# Side-chain chemistry at an antibody interface with a BrnT family toxin

A surface that mixes hydrophobic and acidic side chains asks a binder to cover the first without leaving the second short of polar partners. The site considered here, on a BrnT family toxin from Brevundimonas, poses this problem. It combines L2 near the N-terminus, F29 on a helix, and W49, W64, L66 and H71 on strands with the carboxylates of E26, D31, E36 and D68. The structures and binding outcomes that follow are all computed predictions, with no experimental measurement behind them.

Target sequence: MLISYDEQKRAETLEHRGLDFADAGEVLFSDEPLLEALDDRKEYGEQRWQTMGPFRGDIVMIVWTLRDGAHRIISMRKCNDREKGKYHATVDRSG

Starting antibody Fv: VH: EVQLVESGGGLVQPGGSLRLSCAASGFKRSEYETHWVRQAPGKGLEWVASILVRVDYKSYADSVKGRFTISADTSKNTAYLQMNSLRAEDTAVYYCARIEYSASPPPRLSEYWGQGTLVTVSS VL: DIQMTQSPSSLSASVGDRVTITCRASQSISDVLAWYQQKPGKAPKLLIYSASTLESGVPSRFSGSRSGTDFTLTISSLQPEDFATYYCQQLYSTPYTFGQGTKVEIK

Here is the predicted structure of the unmutated complex.
């Protein structure tokens, strides 16, 4: 399975944030520059990653893990202005 | 046109080492996996190792853990399998396979295979 | 480890026959299963992923299905180019194990 998620969490996130976990592949599988880091804020019993990247004219943050043969989406949110600034500063540093 | 080319196979004595290479050309995706799959003469397919390149996530079959190391050099678009402490039962054709993910909804994958390189471990 | 029990190990069939090959997983693997075709001296070729999704360029006579831990590859009308060995592979958890293969031979 390429992308997987908890369906209840997907529906809640879509309702409250206007972001659908089913669309996460548009970011994770993009050829656009992505900023990624291991999500080590807490011991989760599995490795989690934070990926920041462009999504339909915005910059989003996706938390995900590798589980059960899939990129399992844990959360998806829009980045704030500081995070967007960090993203663009990092991407533009090579240009 | 996309192409995967394995190299580095050959004849080696037990306990020896080899490094296999999987050179990719014509590929543009930044999110991909490389898998090594082997096939002993007259036998079925056996998964050996994989790497999800962007996050450097590596996995190994139990039969090769501690002896084999998978790696990738994205600047050269090449994956490697370092094989140490080789045994007769490691004799096989070694294939590399590349799994790429499409960003277009719905998500899809494409899978590409090289033609294999023969490793013979014999006294 | 997840064992993939593939059956039959070989079969004989004629052009135009309907061919069915099964794999059973030793535990749940969801739909995270691939089917491959391999001809002598060649690399495997992906036919189906996610149990039922055809890879691009694969003829529609190939189909895959799942019932619990039982997975089926079907060739609705066997063609001369379909005589090969077929493998299933689970990609649910490492090690990503293959079935032992099914050799499809001309009758």
């Amino acid at each position: 399975m390429l992308i997987s998620y908890d369906e209840q969490k997907r529906a809640e996130t879509l309702e409250h944030r206007g972001l659908d976990f089913a669309d996460a592949g548009e970011v994770l599988f993009s050829d656009e520059p992505l900023l990624e880091a291991l999500d080590d804020r807490k011991e989760y019993g599995e490795q989690r990653w934070q990926t920041m990247g462009p999504f339909r004219g915005d910059i989003v943050m996706i938390v995900w893990t590798l589980r059960d043969g899939a990129h399992r989406i844990i959360s998806m949110r829009k980045c704030n202005d500081r995070e967007k600034g960090k993203y663009h500063a990092t991407v533009d540093r090579s240009g | 046109e996309v192409q995967l080319v394995e190299s580095g196979g050959g004849l080696v004595q037990p306990g020896g080492s080899l490094r296999l290479s999987c050179a990719a050309s014509g590929f543009k995706r930044s999110e991909y996996e490389t898998h090594w799959v082997r096939q002993a003469p007259g036998k079925g397919l056996e998964w050996v190792a994989s790497i999800l390149v962007r996050v450097d996530y590596k996995s190994y079959a139990d039969s090769v853990k501690g002896r084999f190391t998978i790696s990738a050099d994205t600047s050269k678009n090449t994956a490697y399998l370092q094989m140490n402490s080789l045994r007769a039962e490691d004799t096989a054709v070694y294939y590399c396979a590349r799994i790429e993910y499409s960003a277009s909804p719905p998500p899809r994958l494409s899978e590409y295979w090289g033609q294999g390189t023969l490793v013979t471990v014999s006294s | 480890d997840i064992q993939m029990t593939q059956s039959p190990s070989s079969l004989s069939a004629s052009v135009g026959d309907r061919v069915t090959i099964t794999c059973r997983a030793s535990q749940s693997i969801s739909d995270v299963l691939a089917w491959y075709q391999q001809k002598p001296g060649k690399a495997p070729k992906l036919l189906i992923y996610s149990a039922s999704t055809l890879e691009s360029g694969v003829p529609s006579r190939f189909s895959g299905s799942r019932s619990g831990t039982d997975f089926t590859l079907t060739i609705s009308s066997l063609q001369p180019e379909d005589f090969a060995t077929y493998y299933c592979q689970q990609l649910y958890s490492t090690p990503y194990t293959f079935g032992q293969g099914t050799k499809v031979e001309i009758k």

Residues are numbered sequentially along each chain, without an antibody numbering scheme. Each step mutates the parent, meaning the best design so far.

## The hydrophobic patches and their borders

The first mutation is heavy-chain Y101→I in CDR-H3, where the tyrosine rests against target L2, F29 and H71. Relative to the parent, it seems to leave predicted complex formation essentially unaffected. Isoleucine keeps L2 and F29 and exchanges H71 for M1, while heavy-chain E31 loses its contacts with target F29 and H71. A branched aliphatic group can apparently serve this patch too, but the parent stays.

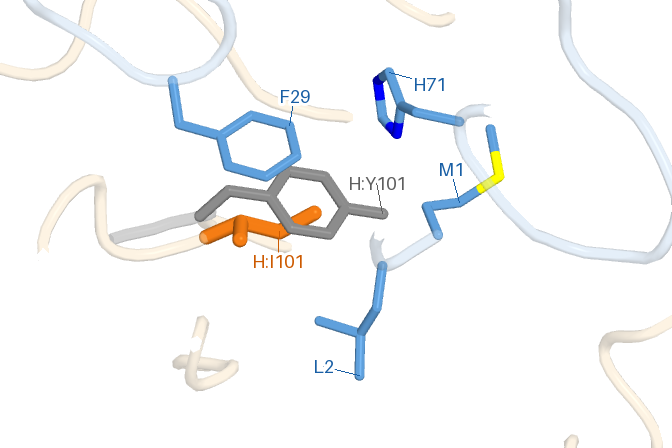
Heavy-chain Y101→I beside target M1, L2, F29 and H71, with the old side chain gray, the new one orange and target residues blue, as in the other close-ups. Each close-up shows one of several predicted models, with close polar atoms joined by dashes; the text follows the consensus of the predictions, so the two can differ.

The next step combines heavy-chain R54→H and Y57→L in CDR-H2. The arginine forms a salt bridge with target E36 and a hydrogen bond to the L28 backbone, and the tyrosine lies against target W49 and L66. The pair is predicted to be far worse than the parent and is dropped. No reliable binding pose emerges. Histidine lacks arginine's reach and dependable charge, and leucine lacks a flat ring, so either change or both could be responsible.

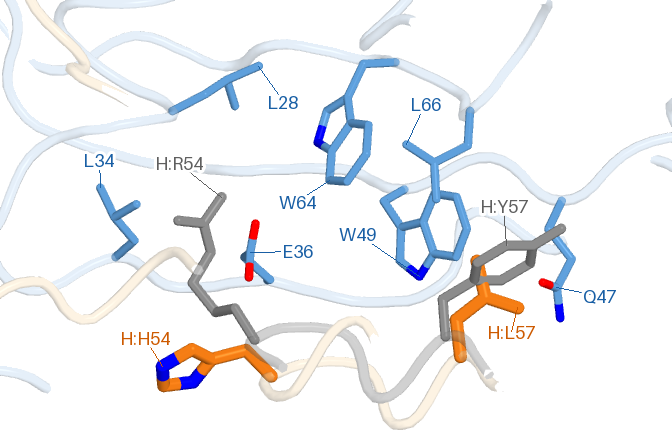
Heavy-chain R54→H and Y57→L, superimposed on the parent's pose, with target L28, L34, E36, Q47, W49, W64 and L66.

Heavy-chain Y57→D then changes only the ring that covers target W49 and L66. The computed binding call is a large loss, and the tyrosine stays. The complex cannot be modelled with confidence, but a short carboxylate is plausibly a poor cover for hydrophobic side chains and costly to remove from water beside them.

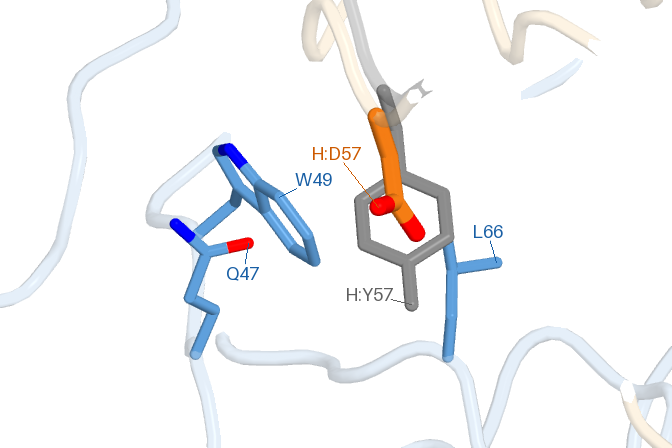
Heavy-chain Y57→D, superimposed on the parent's pose, with target Q47, W49 and L66.

In CDR-H3, heavy-chain L109→Y replaces a leucine that touches target L2. Predicted affinity turns out far lower, and the mutation is set aside. Without a dependable pose the cause is uncertain, although the long, hydroxyl-tipped ring may not fit a space suited to a compact aliphatic group.

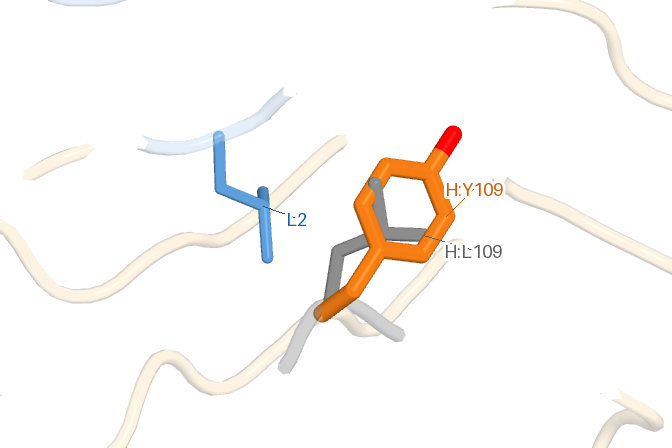
Heavy-chain L109→Y, superimposed on the parent's pose, with target L2.

## The target helix and neighbouring loops

Heavy-chain A103→S adds a hydroxyl to a small CDR-H3 residue lying against target E26 and F29. It appears neither to favor nor to disfavor the modelled complex, so the parent is kept. Serine retains F29 and loses E26, which suggests that the E26 contact at this position matters little.

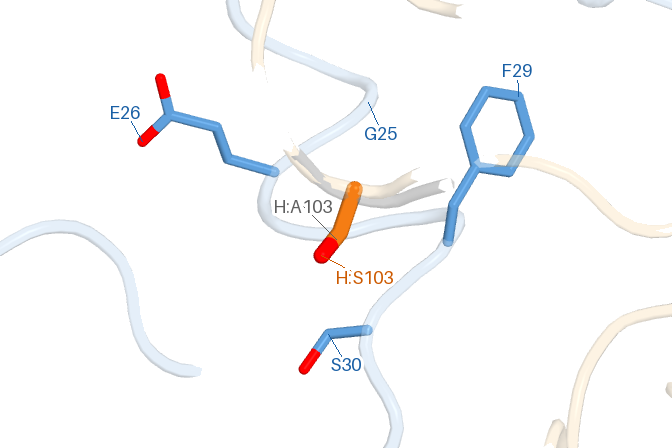
Heavy-chain A103→S with target G25, E26, F29 and S30.

Light-chain L91→N alters a CDR-L3 residue that only grazes target G69. Variant and parent are predicted to be roughly equivalent, and the leucine remains. Asparagine is just as distant from G69, probably too peripheral for its polarity to matter. Heavy-chain E31 also slips off target F29, at no evident cost.

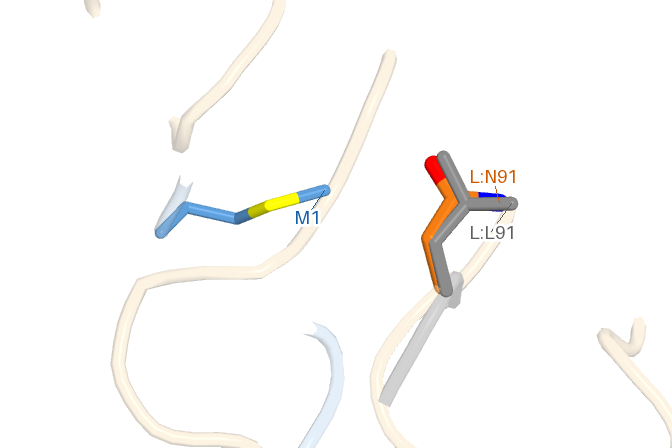
Light-chain L91→N with target M1.

In CDR-H1, heavy-chain R29→H replaces an arginine that lies along target D31, forms a salt bridge with it and hydrogen-bonds to the F29 backbone. The prediction for binding is a large loss, so the arginine stays. No trustworthy pose results. A shorter, mostly neutral imidazole is presumably unable to serve the carboxylate and the backbone together as a guanidinium group does.

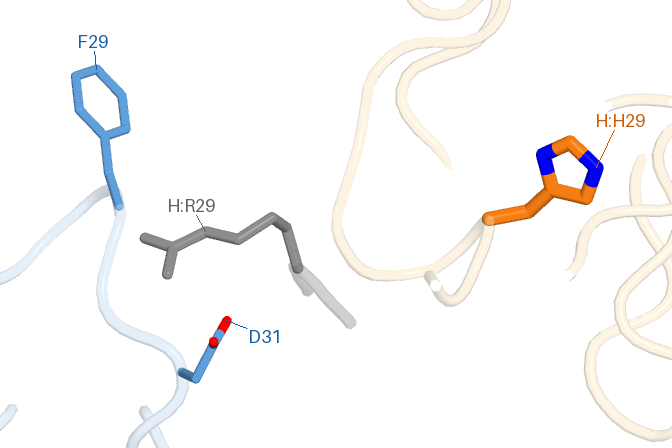
Heavy-chain R29→H, superimposed on the parent's pose, with target F29 and D31.

Heavy-chain S30→K and A103→G are introduced together. The serine hydrogen-bonds to the backbone of target S30 and, through its own backbone, to target D31, while the alanine meets target E26 and F29. Predicted affinity comes out higher, and this variant becomes the parent.

The contacts do not explain the gain, since the lysine only brushes target D31, E32 and P33, and the glycine only skims G25, E26 and F29. Positive charge near an acidic loop might help, as might greater backbone freedom in CDR-H3, but neither mutation is tested alone.

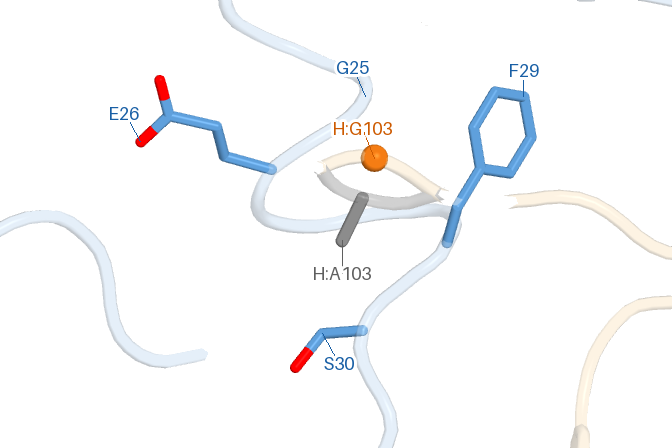
Heavy-chain A103→G with target G25, E26, F29 and S30.

Light-chain L91→F revisits the leucine at the fringe of target G69. Relative to the new parent, predicted complex formation seems unaffected, and the mutation is not kept. The ring gets no better purchase on G69. That both an amide and an aromatic group are tolerated suggests this position contributes little to recognition.

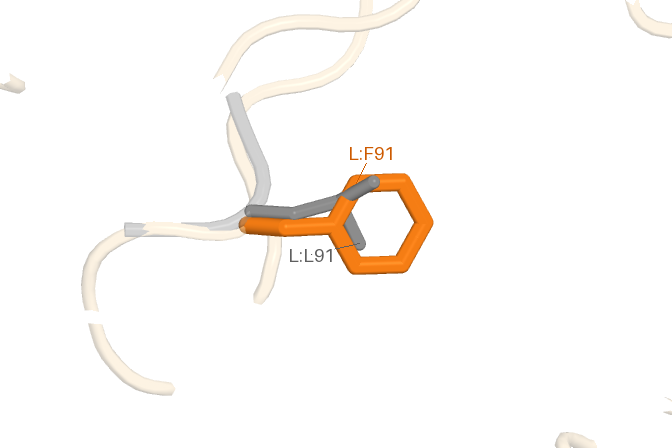
Light-chain L91→F, with no target residue close enough to be drawn.

Light-chain Y92→R replaces the neighbouring tyrosine, which rests on target D68, hydrogen-bonds to it and makes a backbone-to-backbone hydrogen bond with G69. The variant is predicted to be worse than the parent and is discarded. Arginine keeps the packing and the backbone bond and forms a salt bridge with D68, while heavy-chain R29 loses its packing against target D31. An ion pair on an exposed loop may not repay the costs of desolvating and ordering a flexible side chain.

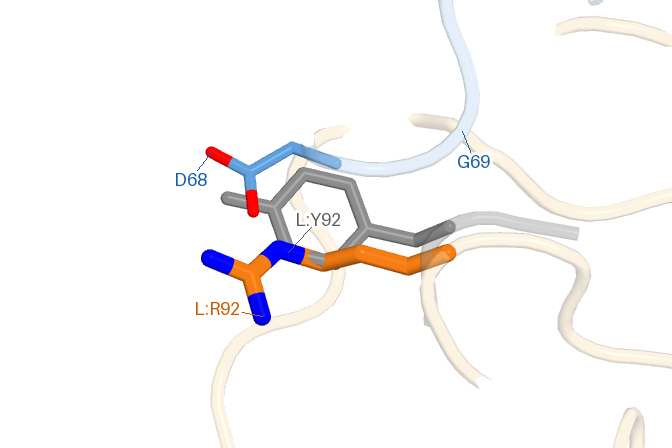
Light-chain Y92→R with target D68 and G69.

Heavy-chain G103→Q puts a long polar side chain where glycine has only faint contact with target G25, E26 and F29. The computed call is no appreciable change, so glycine remains. Glutamine lies against target F29 and S30 and hydrogen-bonds to D31, and heavy-chain K30 gains a backbone hydrogen bond to the same aspartate. These bonds may simply replace ones to water, consistent with a tolerant position.

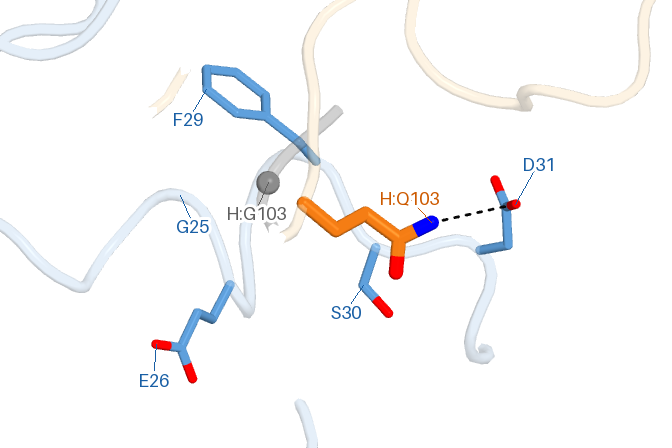
Heavy-chain G103→Q with target G25, E26, F29, S30 and D31.

## Around target L2, F29 and H71

Heavy-chain L109→I changes a leucine that, in the current parent, has no persistent contact with the target. Modelled affinity is higher, and the mutation is carried forward. Isoleucine settles against target L2, and heavy-chain P107 gains contact with target F29. Set beside the tyrosine result, this suggests a shape-sensitive position where a compact, β-branched side chain helps seat the loop.

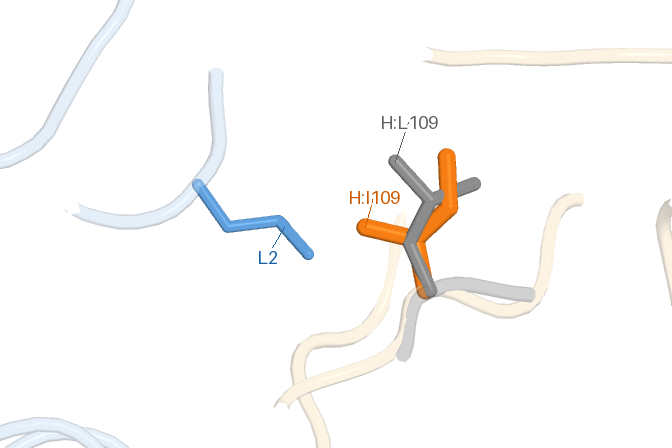
Heavy-chain L109→I with target L2.

Heavy-chain E31→Y replaces a CDR-H1 glutamate that touches target F29 and hydrogen-bonds to H71. Relative to the parent, it seems to favor the predicted complex, and it is retained. Tyrosine preserves the hydrogen bond and lies against both target rings. Heavy-chain R29 also regains its bond to the target F29 backbone, and heavy-chain K30 gains a backbone bond to target D31. A hydroxyl-bearing ring probably suits this aromatic patch better than a carboxylate, and it removes a negative charge facing an acidic target.

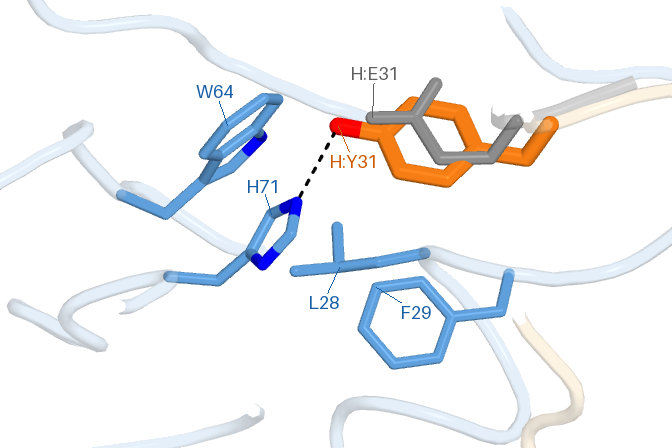
Heavy-chain E31→Y with target L28, F29, W64 and H71.

## The rim of the interface

Light-chain V32→A and Y92→F are made together. The CDR-L1 valine lightly touches target M1, D68 and G69, and the tyrosine packs and hydrogen-bonds at the D68–G69 loop. The variant is computed to be about equivalent to the parent, which stays. Alanine makes no lasting contact, while phenylalanine keeps the D68 packing and G69 backbone bond but loses the hydrogen bond to D68. Light-chain Y49 newly meets target L2. The ring at light-chain position 92 may matter more than its hydroxyl, although the two mutations could offset each other.

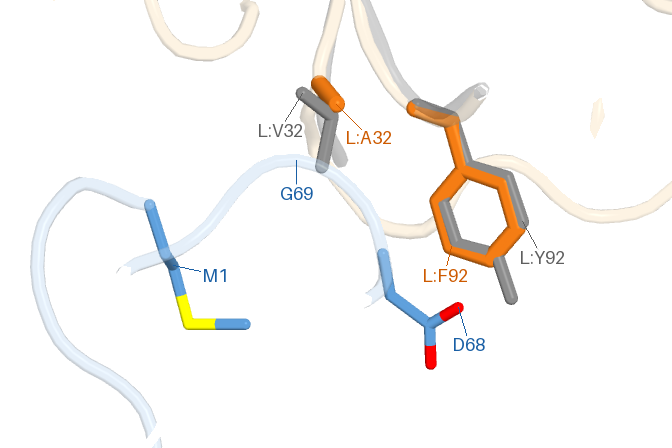
Light-chain Y92→F and V32→A with target M1, D68 and G69.

Heavy-chain K28→H changes a CDR-H1 lysine in marginal contact with target D31. The predicted binding call is no change, and lysine is kept. Histidine does not engage the target steadily, while heavy-chain R29 recovers its packing against D31. The arginine appears to be that aspartate's important partner.

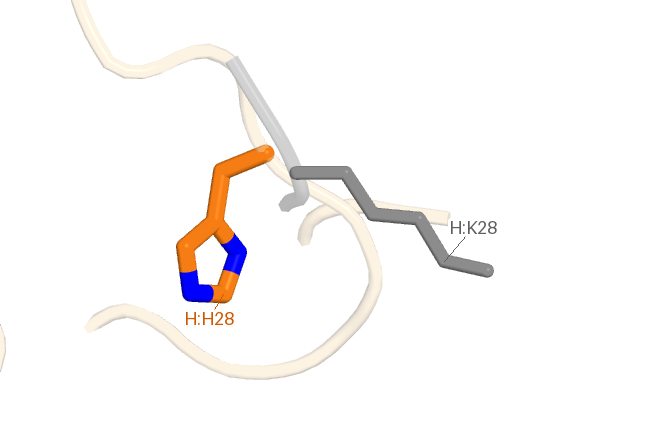
Heavy-chain K28→H, with no target residue close enough to be drawn.

## What the target asks of a binder

The best design carries heavy-chain S30→K, E31→Y, A103→G and L109→I. It is predicted to bind far better than the starting antibody, through a confidently modelled interface.

Final antibody Fv: VH: EVQLVESGGGLVQPGGSLRLSCAASGFKRKYYETHWVRQAPGKGLEWVASILVRVDYKSYADSVKGRFTISADTSKNTAYLQMNSLRAEDTAVYYCARIEYSGSPPPRISEYWGQGTLVTVSS VL: DIQMTQSPSSLSASVGDRVTITCRASQSISDVLAWYQQKPGKAPKLLIYSASTLESGVPSRFSGSRSGTDFTLTISSLQPEDFATYYCQQLYSTPYTFGQGTKVEIK

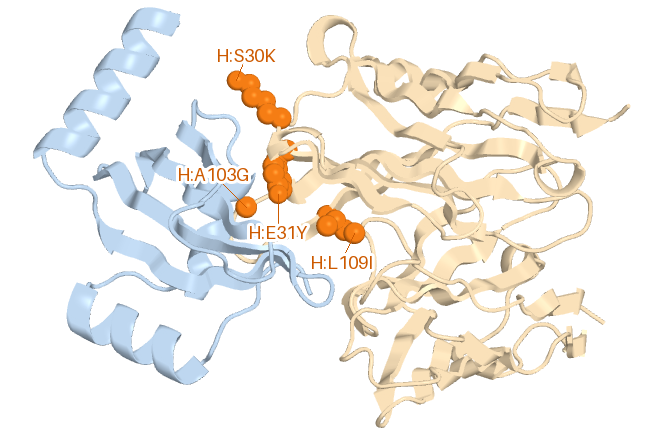
The whole final complex, with the target pale blue, the binder pale orange and side chains that differ from the start as orange spheres.

The predictions favor close hydrophobic cover of target L2, F29 and H71, supplied by heavy-chain Y31, Y101, P107 and I109. Position 31 prefers a hydrogen-bonding ring to glutamate, 109 prefers isoleucine, and 101 accepts tyrosine or isoleucine. Heavy-chain Y57 covers target W49 and L66, supported by L52 and V55, which are untested.

At the acidic border, the models favor heavy-chain R29 opposite target D31. They also pair heavy-chain R54 with target E36, though its importance is never isolated. Target D68 appears best served by an aromatic ring at light-chain position 92. Heavy-chain K30 and G103 are favored as a pair, while heavy-chain positions 28 and 103 and light-chain position 91 tolerate the changes tried.

The predictions argue against histidine at heavy-chain 29, aspartate at 57, tyrosine at 109, and histidine at 54 combined with leucine at 57. They also disfavor arginine at light-chain 92, where a new salt bridge does not by itself improve the design.